# Substitutions in a minibinder against a bacterial response regulator

The target is a bacterial response regulator transcription factor: MANDYGGPDRRRGGPDRRNPEAKTKILLVDDHALFRVGMRNILEREPDFEIVPDAEDSRSAFDMAAEHTPDIVLMDLSLPAPGGIETTQRVKREVPSAGIIVLAVSEDEDQLFDAIKAGAAAFILKDVGPDDLVTIIRRVSAGEYLINDKVFAKPSVAGRVLKEFRELAVYGQEAAPIFAPLSPREVEILDNIAQGMTNKQVAYALSISEQTVKNHMSSILRKLSVNDRTQAVVYAMKQGWIRVPED

We start from this 90-residue minibinder: MSKREKAIEEGNKFMNKAYRKLRKLAGTGLNVRFVQLLALAIMTLIVLIASTEDEEERERLKKEYERNMALYKKIVKEAEKRLKEKKKRQ

Predicted starting complex, target first:
Amino acid sequence: MANDYGGPDRRRGGPDRRNPEAKTKILLVDDHALFRVGMRNILEREPDFEIVPDAEDSRSAFDMAAEHTPDIVLMDLSLPAPGGIETTQRVKREVPSAGIIVLAVSEDEDQLFDAIKAGAAAFILKDVGPDDLVTIIRRVSAGEYLINDKVFAKPSVAGRVLKEFRELAVYGQEAAPIFAPLSPREVEILDNIAQGMTNKQVAYALSISEQTVKNHMSSILRKLSVNDRTQAVVYAMKQGWIRVPED
Amino acid sequence: MSKREKAIEEGNKFMNKAYRKLRKLAGTGLNVRFVQLLALAIMTLIVLIASTEDEEERERLKKEYERNMALYKKIVKEAEKRLKEKKKRQ
């Protein structure tokens, strides 16, 4: 009989407190330590949330996102240079699956538009109530794109979205093809290499020889006009064709 | 519910579906940033078409919507095909 109701420690008895894959992983990014401590206290009350180590600037936000692959990032826009918008863009490139929730001190139209362009899923004020914040985190984690309501509320923002897309459609396809100019297999190989796999590991995972992986890599370098595999990975990640490392 | 309010609901449903698809299609060779902005433009056009009184401007917006929606569907279909082929090889 594996009944342990005699164990009073709830932190040990929970089915998923030690299973980070069963919880929503949240990264806090803000340069104010007291705000981060307060926010962590609020969010840690939720049994389905896991708060990864905080970040206080752009560099640590990138490092923490790369290391922990959070599901949700709470991003303060008023970070020191290069600022919260650029940090959002970098983190979104690093962890494309992350839902980024931008925290702002005011509803500024330029900041809202910049957050939309950076790929944020939500734009909320830092004075948001705890219950509302938890609800927003859960909705974004479930795949909702809450920032859209802000677009509809402001016709000037809607017009800027269309103008931006029209301009990108003219110039973007000339500079960066919608699909990588690589075969599906070449994309798969490059994606696995970007995840930190050696040629041997890629060969095993794809049931091909190491020589075949090397031959594909040579073709990738030629097709992308780059000099080495690091350049190929960086270029493809920059274009959004492959994932960034998730470990 | 007004025409504009119905269009906003339709636009939100479209964009939420698009967002879920794009999360799944990351790493398939697709430029997800371009497609995200394309989806945002489509969402915006759905609402603008319902909100525009001038018939000539509304017709221009409808043509833009149709063109962008056709492009979006083509891109997503190809990306989903590539994702299925990747999973089949694994």
């Amino acid at each position: 009989m594996a009944n342990d109701y005699g164990g009073p420690d709830r932190r040990r008895g929970g089915p998923d407190r030690r299973n980070p894959e069963a919880k929503t992983k949240i990264l806090l990014v803000d340069d104010h330590a007291l705000f981060r401590v307060g926010m962590r206290n609020i969010l840690e009350r939720e049994p389905d949330f896991e708060i990864v180590p905080d970040a206080e600037d752009s560099r640590s936000a990138f490092d923490m996102a790369a290391e922990h692959t959070p599901d949700i990032v709470l991003m303060d826009l008023s970070l020191p240079a290069p600022g919260g918008i650029e940090t959002t863009q970098r983190v979104k490139r690093e962890v494309p699956s992350a839902g980024i929730i931008v925290l702002a001190v005011s509803e500024d139209e330029d900041q809202l538009f910049d957050a939309i362009k950076a790929g944020a899923a939500a734009f909320i004020l830092k004075d948001v109530g705890p219950d509302d914040l938890v609800t927003i985190i859960r909705r974004v984690s479930a795949g909702e794109y809450l920032i859209n309501d802000k677009v509809f509320a402001k016709p000037s923002v809607a017009g800027r979205v269309l103008k931006e897309f029209r301009e990108l459609a003219v110039y973007g396809q000339e500079a960066a093809p919608i699909f990588a100019p690589l075969s599906p297999r070449e994309v798969e190989i490059l994606d696995n290499i970007a995840q930190g796999m050696t040629n041997k590991q890629v060969a095993y995972a794809l049931s091909i020889s190491e020589q075949t992986v090397k031959n594909h890599m040579s073709s990738i370098l030629r097709k992308l006009s780059v000099n080495d595999r690091t350049q190929a990975v960086v270029y493809a990640m920059k274009q959004g064709w492959i994932r960034v490392p998730e470990d | 519910m007004s025409k504009r309010e119905k269009a906003i609901e339709e636009g939100n449903k479209f964009m939420n579906k698009a967002y879920r698809k794009l999360r799944k299609l990351a790493g398939t060779g697709l430029n997800v940033r371009f497609v995200q902005l394309l989806a945002l433009a489509i969402m915006t056009l759905i609402v603008l078409i319902a909100s525009t009184e001038d018939e000539e401007e509304r017709e221009r917006l409808k043509k833009e919507y149709e063109r962008n929606m056709a492009l979006y569907k083509k891109i997503v279909k190809e990306a989903e095909k590539r994702l299925k082929e990747k999973k089949k090889r694994q």

Every structure and outcome here is a computed prediction, untested by experiment.

Mutant 1. We begin with E78Y, in the binder's third helix, where the glutamate rests against target F179. Predicted binding stays about level, so the starting design remains the parent, our best so far. Tyrosine meets the same ring, suggesting that either side chain can cover it.

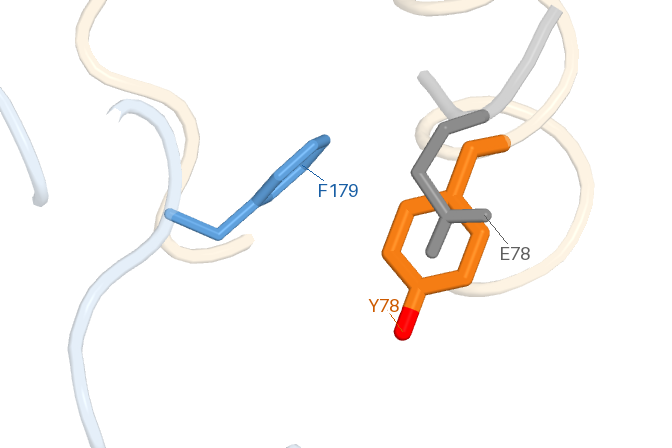
E78Y beside target F179, with the old side chain gray, the new one orange and the target blue. Throughout, dashed lines are the polar contacts of just the one model drawn; the discussion ignores those that don't recur across predictions.

Mutant 2. N31T changes a loop residue that touches target I178 and shares a backbone hydrogen bond with it. Modelled binding holds steady, and we keep the parent. Threonine adds hydrogen bonds to target P177, I178 and W241, but the backbone pairing that both residues make may matter more.

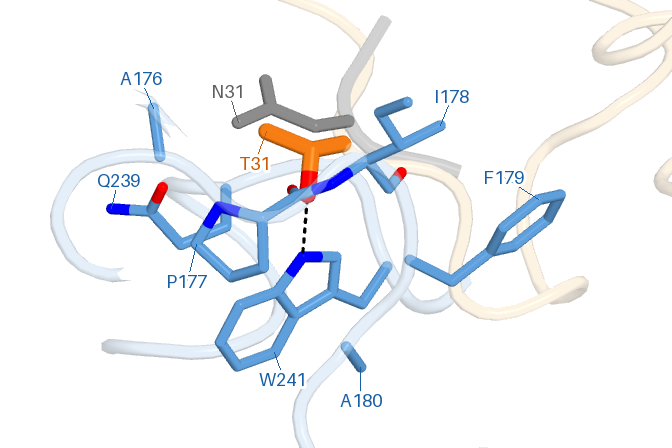
N31T among target P177, I178, F179 and W241.

Mutant 3. R23T replaces a first-helix arginine that grazes target S97. It is predicted to roughly preserve affinity, and the parent stands. Threonine touches target R93 instead, apparently an even trade.

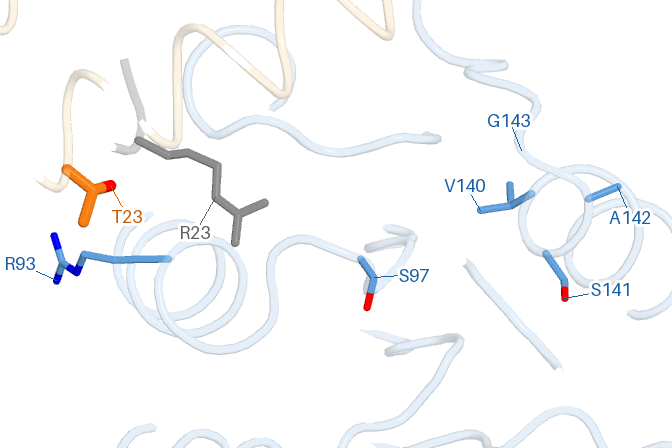
R23T with target R93, S97 and V140.

Mutant 4. R33Q alters the second helix, where the arginine lies against target R93, another positive charge. It is predicted to be highly beneficial for binding and becomes the parent. Glutamine contacts target K92 and hydrogen-bonds to the backbone of target A118, while the binder shifts and its first helix gains target A121, G143 and P96. Relief of repulsion, together with a well-fitting amide, probably allows this seating.

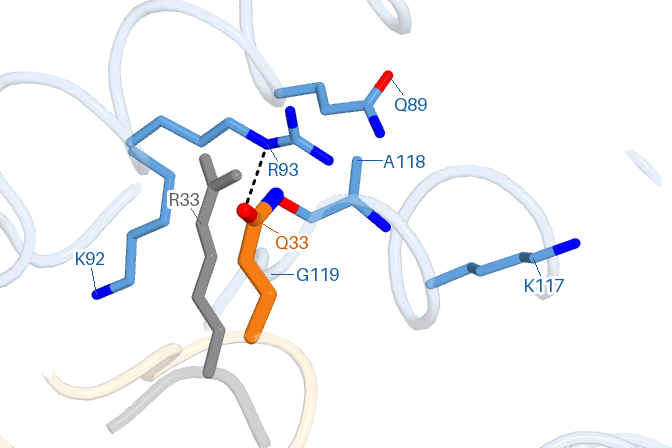
R33Q among target K92, R93, A118 and G119.

Mutant 5. Y19Q removes a first-helix ring that spans target A121, G143, E144 and Y145. Predicted binding drops sharply. Glutamine hydrogen-bonds to Y145 but gives up the rest of that patch, and the binder moves. A broad aromatic face seems to be worth more here than the polar bond.

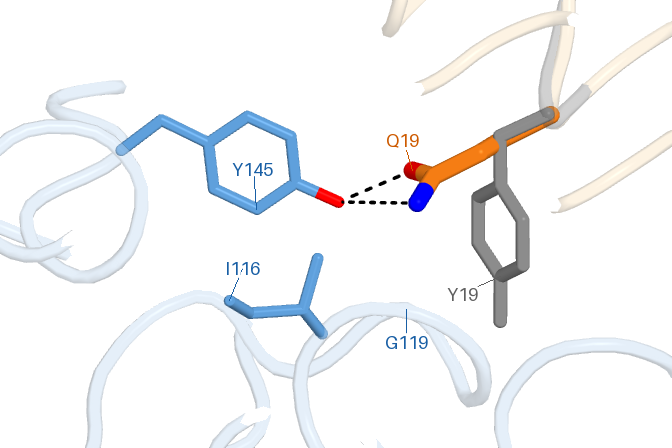
Y19Q near target I116, G119 and Y145, with the parent overlaid on the new pose.

Mutant 6. Next door, R20K swaps an arginine that touches target G143. Computed binding deteriorates against the parent. Lysine finds no lasting partner and the pose changes. Since the charge is conserved, arginine's reach or flat guanidinium group may be what counts.

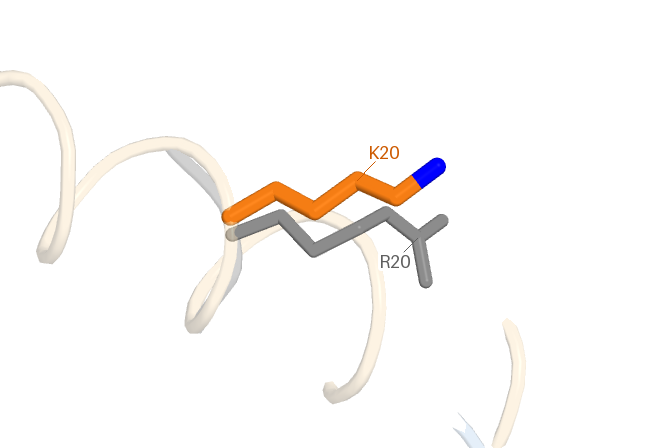
R20K with the parent overlaid on the new pose and no target residue near enough to draw.

Mutant 7. N16L concerns a first-helix asparagine that touches target E144 and hydrogen-bonds to the backbone of target Y145. It is predicted to reduce affinity greatly. The binder shifts, leaving leucine without a stable contact, probably because this similarly sized side chain cannot supply the hydrogen bond.

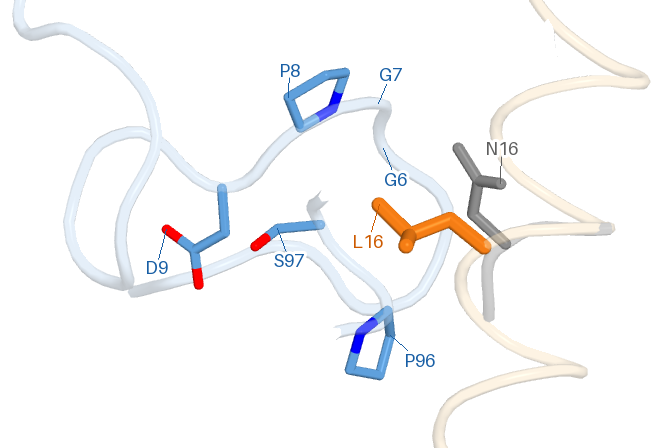
N16L near target P8, D9, P96 and S97, with the parent overlaid on the new pose.

Mutant 8. Q33Y replaces the glutamine seated against target K92 and A118. We find it strongly detrimental to predicted binding. Tyrosine hydrogen-bonds to target R93 and reaches target K238, Q239 and G240, while binder M15 and N16 lose contacts with target Y145. The ring may be too bulky for the glutamine's site.

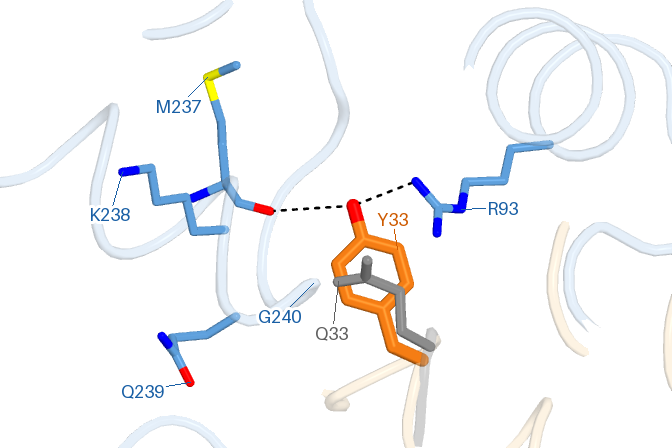
Q33Y with target R93, K238, Q239 and G240, the parent overlaid on the new pose.

Mutant 9. E64Q neutralizes a third-helix glutamate that forms a salt bridge with target R166. Modelled binding falls steeply. Glutamine holds no steady contact, and the binder repositions. With side-chain shape nearly unchanged, the lost charge is the likely cause.

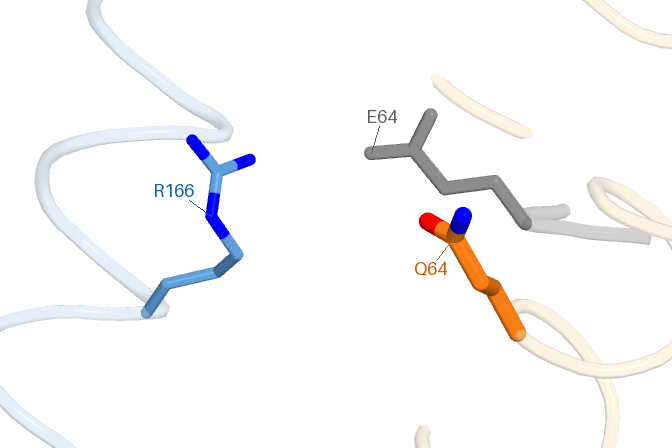
E64Q and target R166.

Mutant 10. Q33D puts a short acid in place of the amide bonded to target A118. Computed binding deteriorates badly. Aspartate makes a salt bridge with target R93, but the A118 bond disappears and the first helix loses target A121 and G143. Arginine, tyrosine and aspartate all engage R93, so glutamine's advantage seems to lie in fitting the neighbouring site.

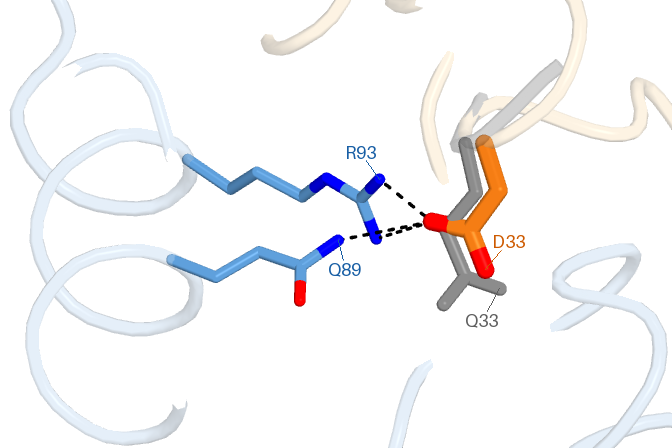
Q33D beside target Q89 and R93, with the parent overlaid on the new pose.

Mutant 11. V32M lengthens a residue at the start of the second helix that sits against target P96. It is predicted to reduce affinity. Methionine only brushes target G240, and binder L40 loses target V161 as the pose shifts. Compact valine probably fits the proline better.

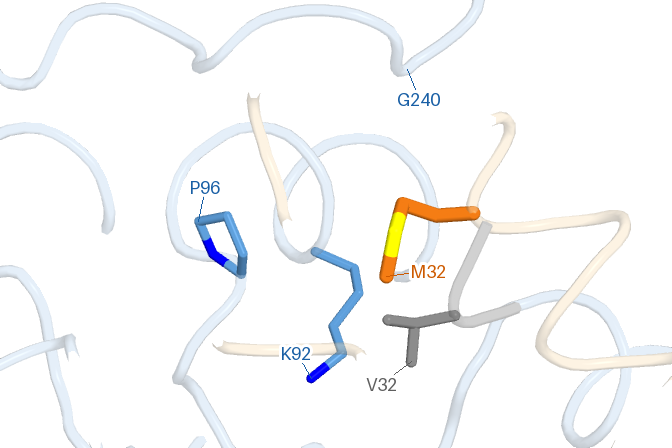
V32M with target K92, P96 and G240.

Mutant 12. R20P/K86E changes both the arginine on target G143 and a third-helix lysine that skims target S225. The pair is predicted to be detrimental to binding. Proline keeps the G143 contact and glutamate meets target P184, but the binder shifts, losing contacts with target A118 and V161. Proline may strain the first helix, though we cannot separate the two substitutions.

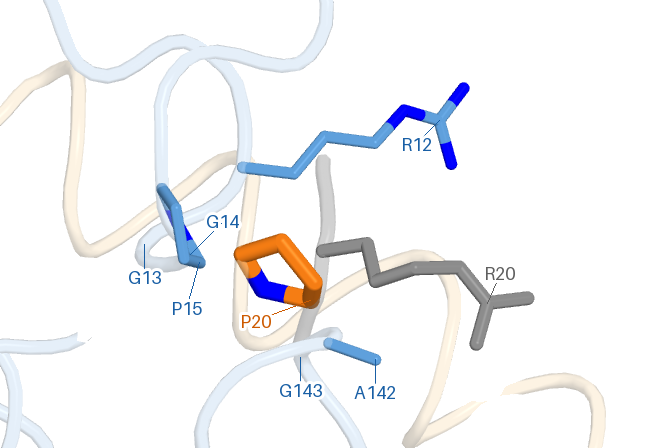
R20P with target A142, G143 and R12 through P15.

Mutant 13. K13I/A26L alters two first-helix residues: the lysine has no regular partner, and the alanine nestles against target P96 and S97. Expected binding drops a long way. Isoleucine also goes unpartnered, while leucine leaves that patch and scarcely reaches target R93. Crowding at binder position 26 is plausible, but neither substitution is tested alone.

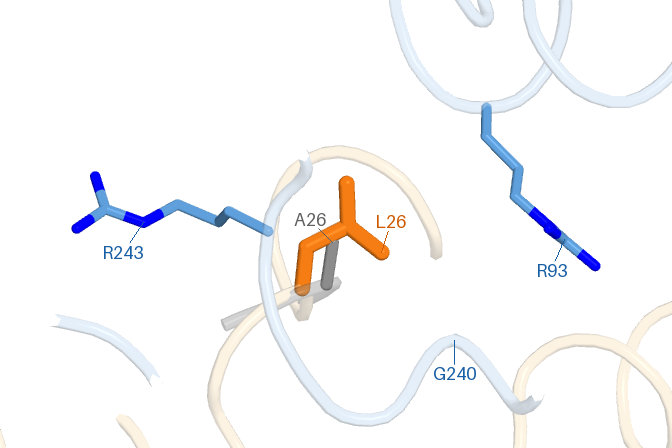
A26L near target R93, G240 and R243, with the parent overlaid on the new pose.

Mutant 14. G27I adds a side chain late in the first helix, where glycine makes no consistent target contact. Predicted binding improves, and the parent now carries R33Q/G27I. Isoleucine makes none either, although distant binder R89 gains a hydrogen bond to target S225. Local contacts do not explain the gain; replacing flexible glycine may steady the helix.

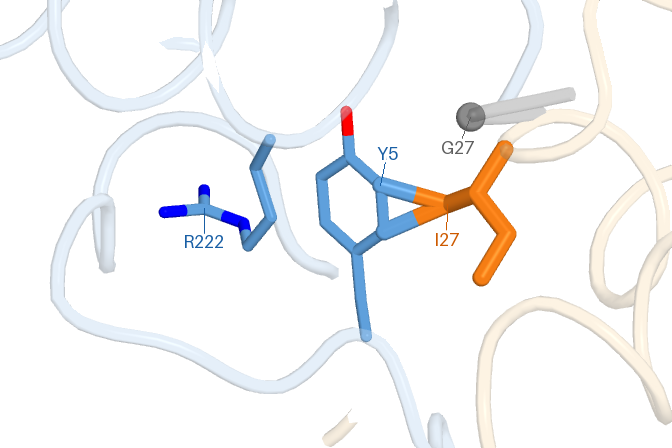
G27I with target Y5 and R222.

Mutant 15. N12E/T44I replaces a first-helix asparagine hydrogen-bonded to target N148 and a second-helix threonine touching target A158. The pair is predicted to enhance affinity, and both join the parent. Glutamate lies along target N148 and F152, despite the nearby negative charge of target D149. Isoleucine covers target V151, A158 and V161. That hydrophobic fit is an appealing explanation, but we can credit only the pair.

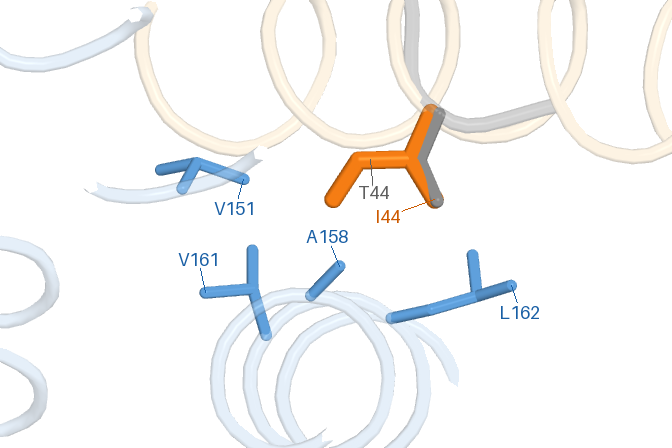
T44I among target V151, A158, V161 and L162.

Mutant 16. L30V/A79Y changes a loop leucine and a third-helix alanine, both in contact with target F179. It is predicted to harm binding, so the parent stays. Valine has no persistent contact, tyrosine just grazes target P181, and binder N31 loses its packing against target I178. Uncovering F179 is a likely cost, with either substitution or both responsible.

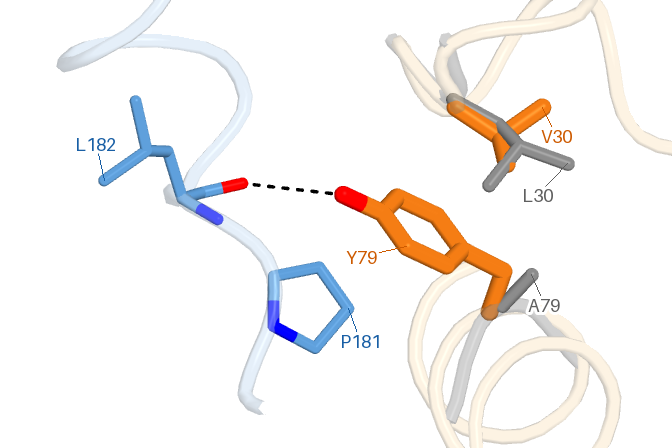
L30V/A79Y near target P181 and L182, with the parent overlaid on the new pose.

The best design of the series is therefore mutant 15, carrying N12E/G27I/R33Q/T44I. It is predicted to bind far better than the start, and its interface is modelled with confidence.

Its sequence is: MSKREKAIEEGEKFMNKAYRKLRKLAITGLNVQFVQLLALAIMILIVLIASTEDEEERERLKKEYERNMALYKKIVKEAEKRLKEKKKRQ

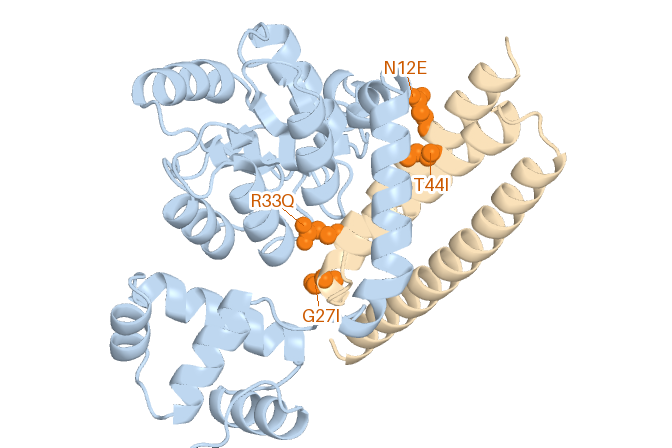
The final complex, with the target pale blue, the binder pale orange and side chains that differ from the start as orange spheres.

So what does this target want? The predictions favor a hydrophobic second helix. Binder F34, L37, L38 and A41 surround target F165, while binder L40, M43, I44, L45 and V47 cover target Y145, V151, F152, A158, V161 and L162. Beside this face, binder L30 and A79 meet target F179, and the backbone at binder position 31 pairs with target I178. Much of that picture comes from the modelled structure alone, since most of these positions are never varied singly.

Single substitutions give firmer guidance. On the binder, the predictions favor glutamine at 33 and asparagine at 16 for hydrogen bonds to the target backbone, an acid at 64 facing target R166, tyrosine at 19, arginine at 20, compact valine at 32, and isoleucine over glycine at 27. Glutamate at 12 and isoleucine at 44 are favored as a pair.

They disfavor a charged or bulky residue at binder position 33, even one that gains a salt bridge, and they disfavor giving up the amide at 16, the ring at 19 or the charge at 64. With less certainty, because the substitutions come in pairs, they also argue against proline at 20, larger residues at 26 and 79, and a shorter one at 30.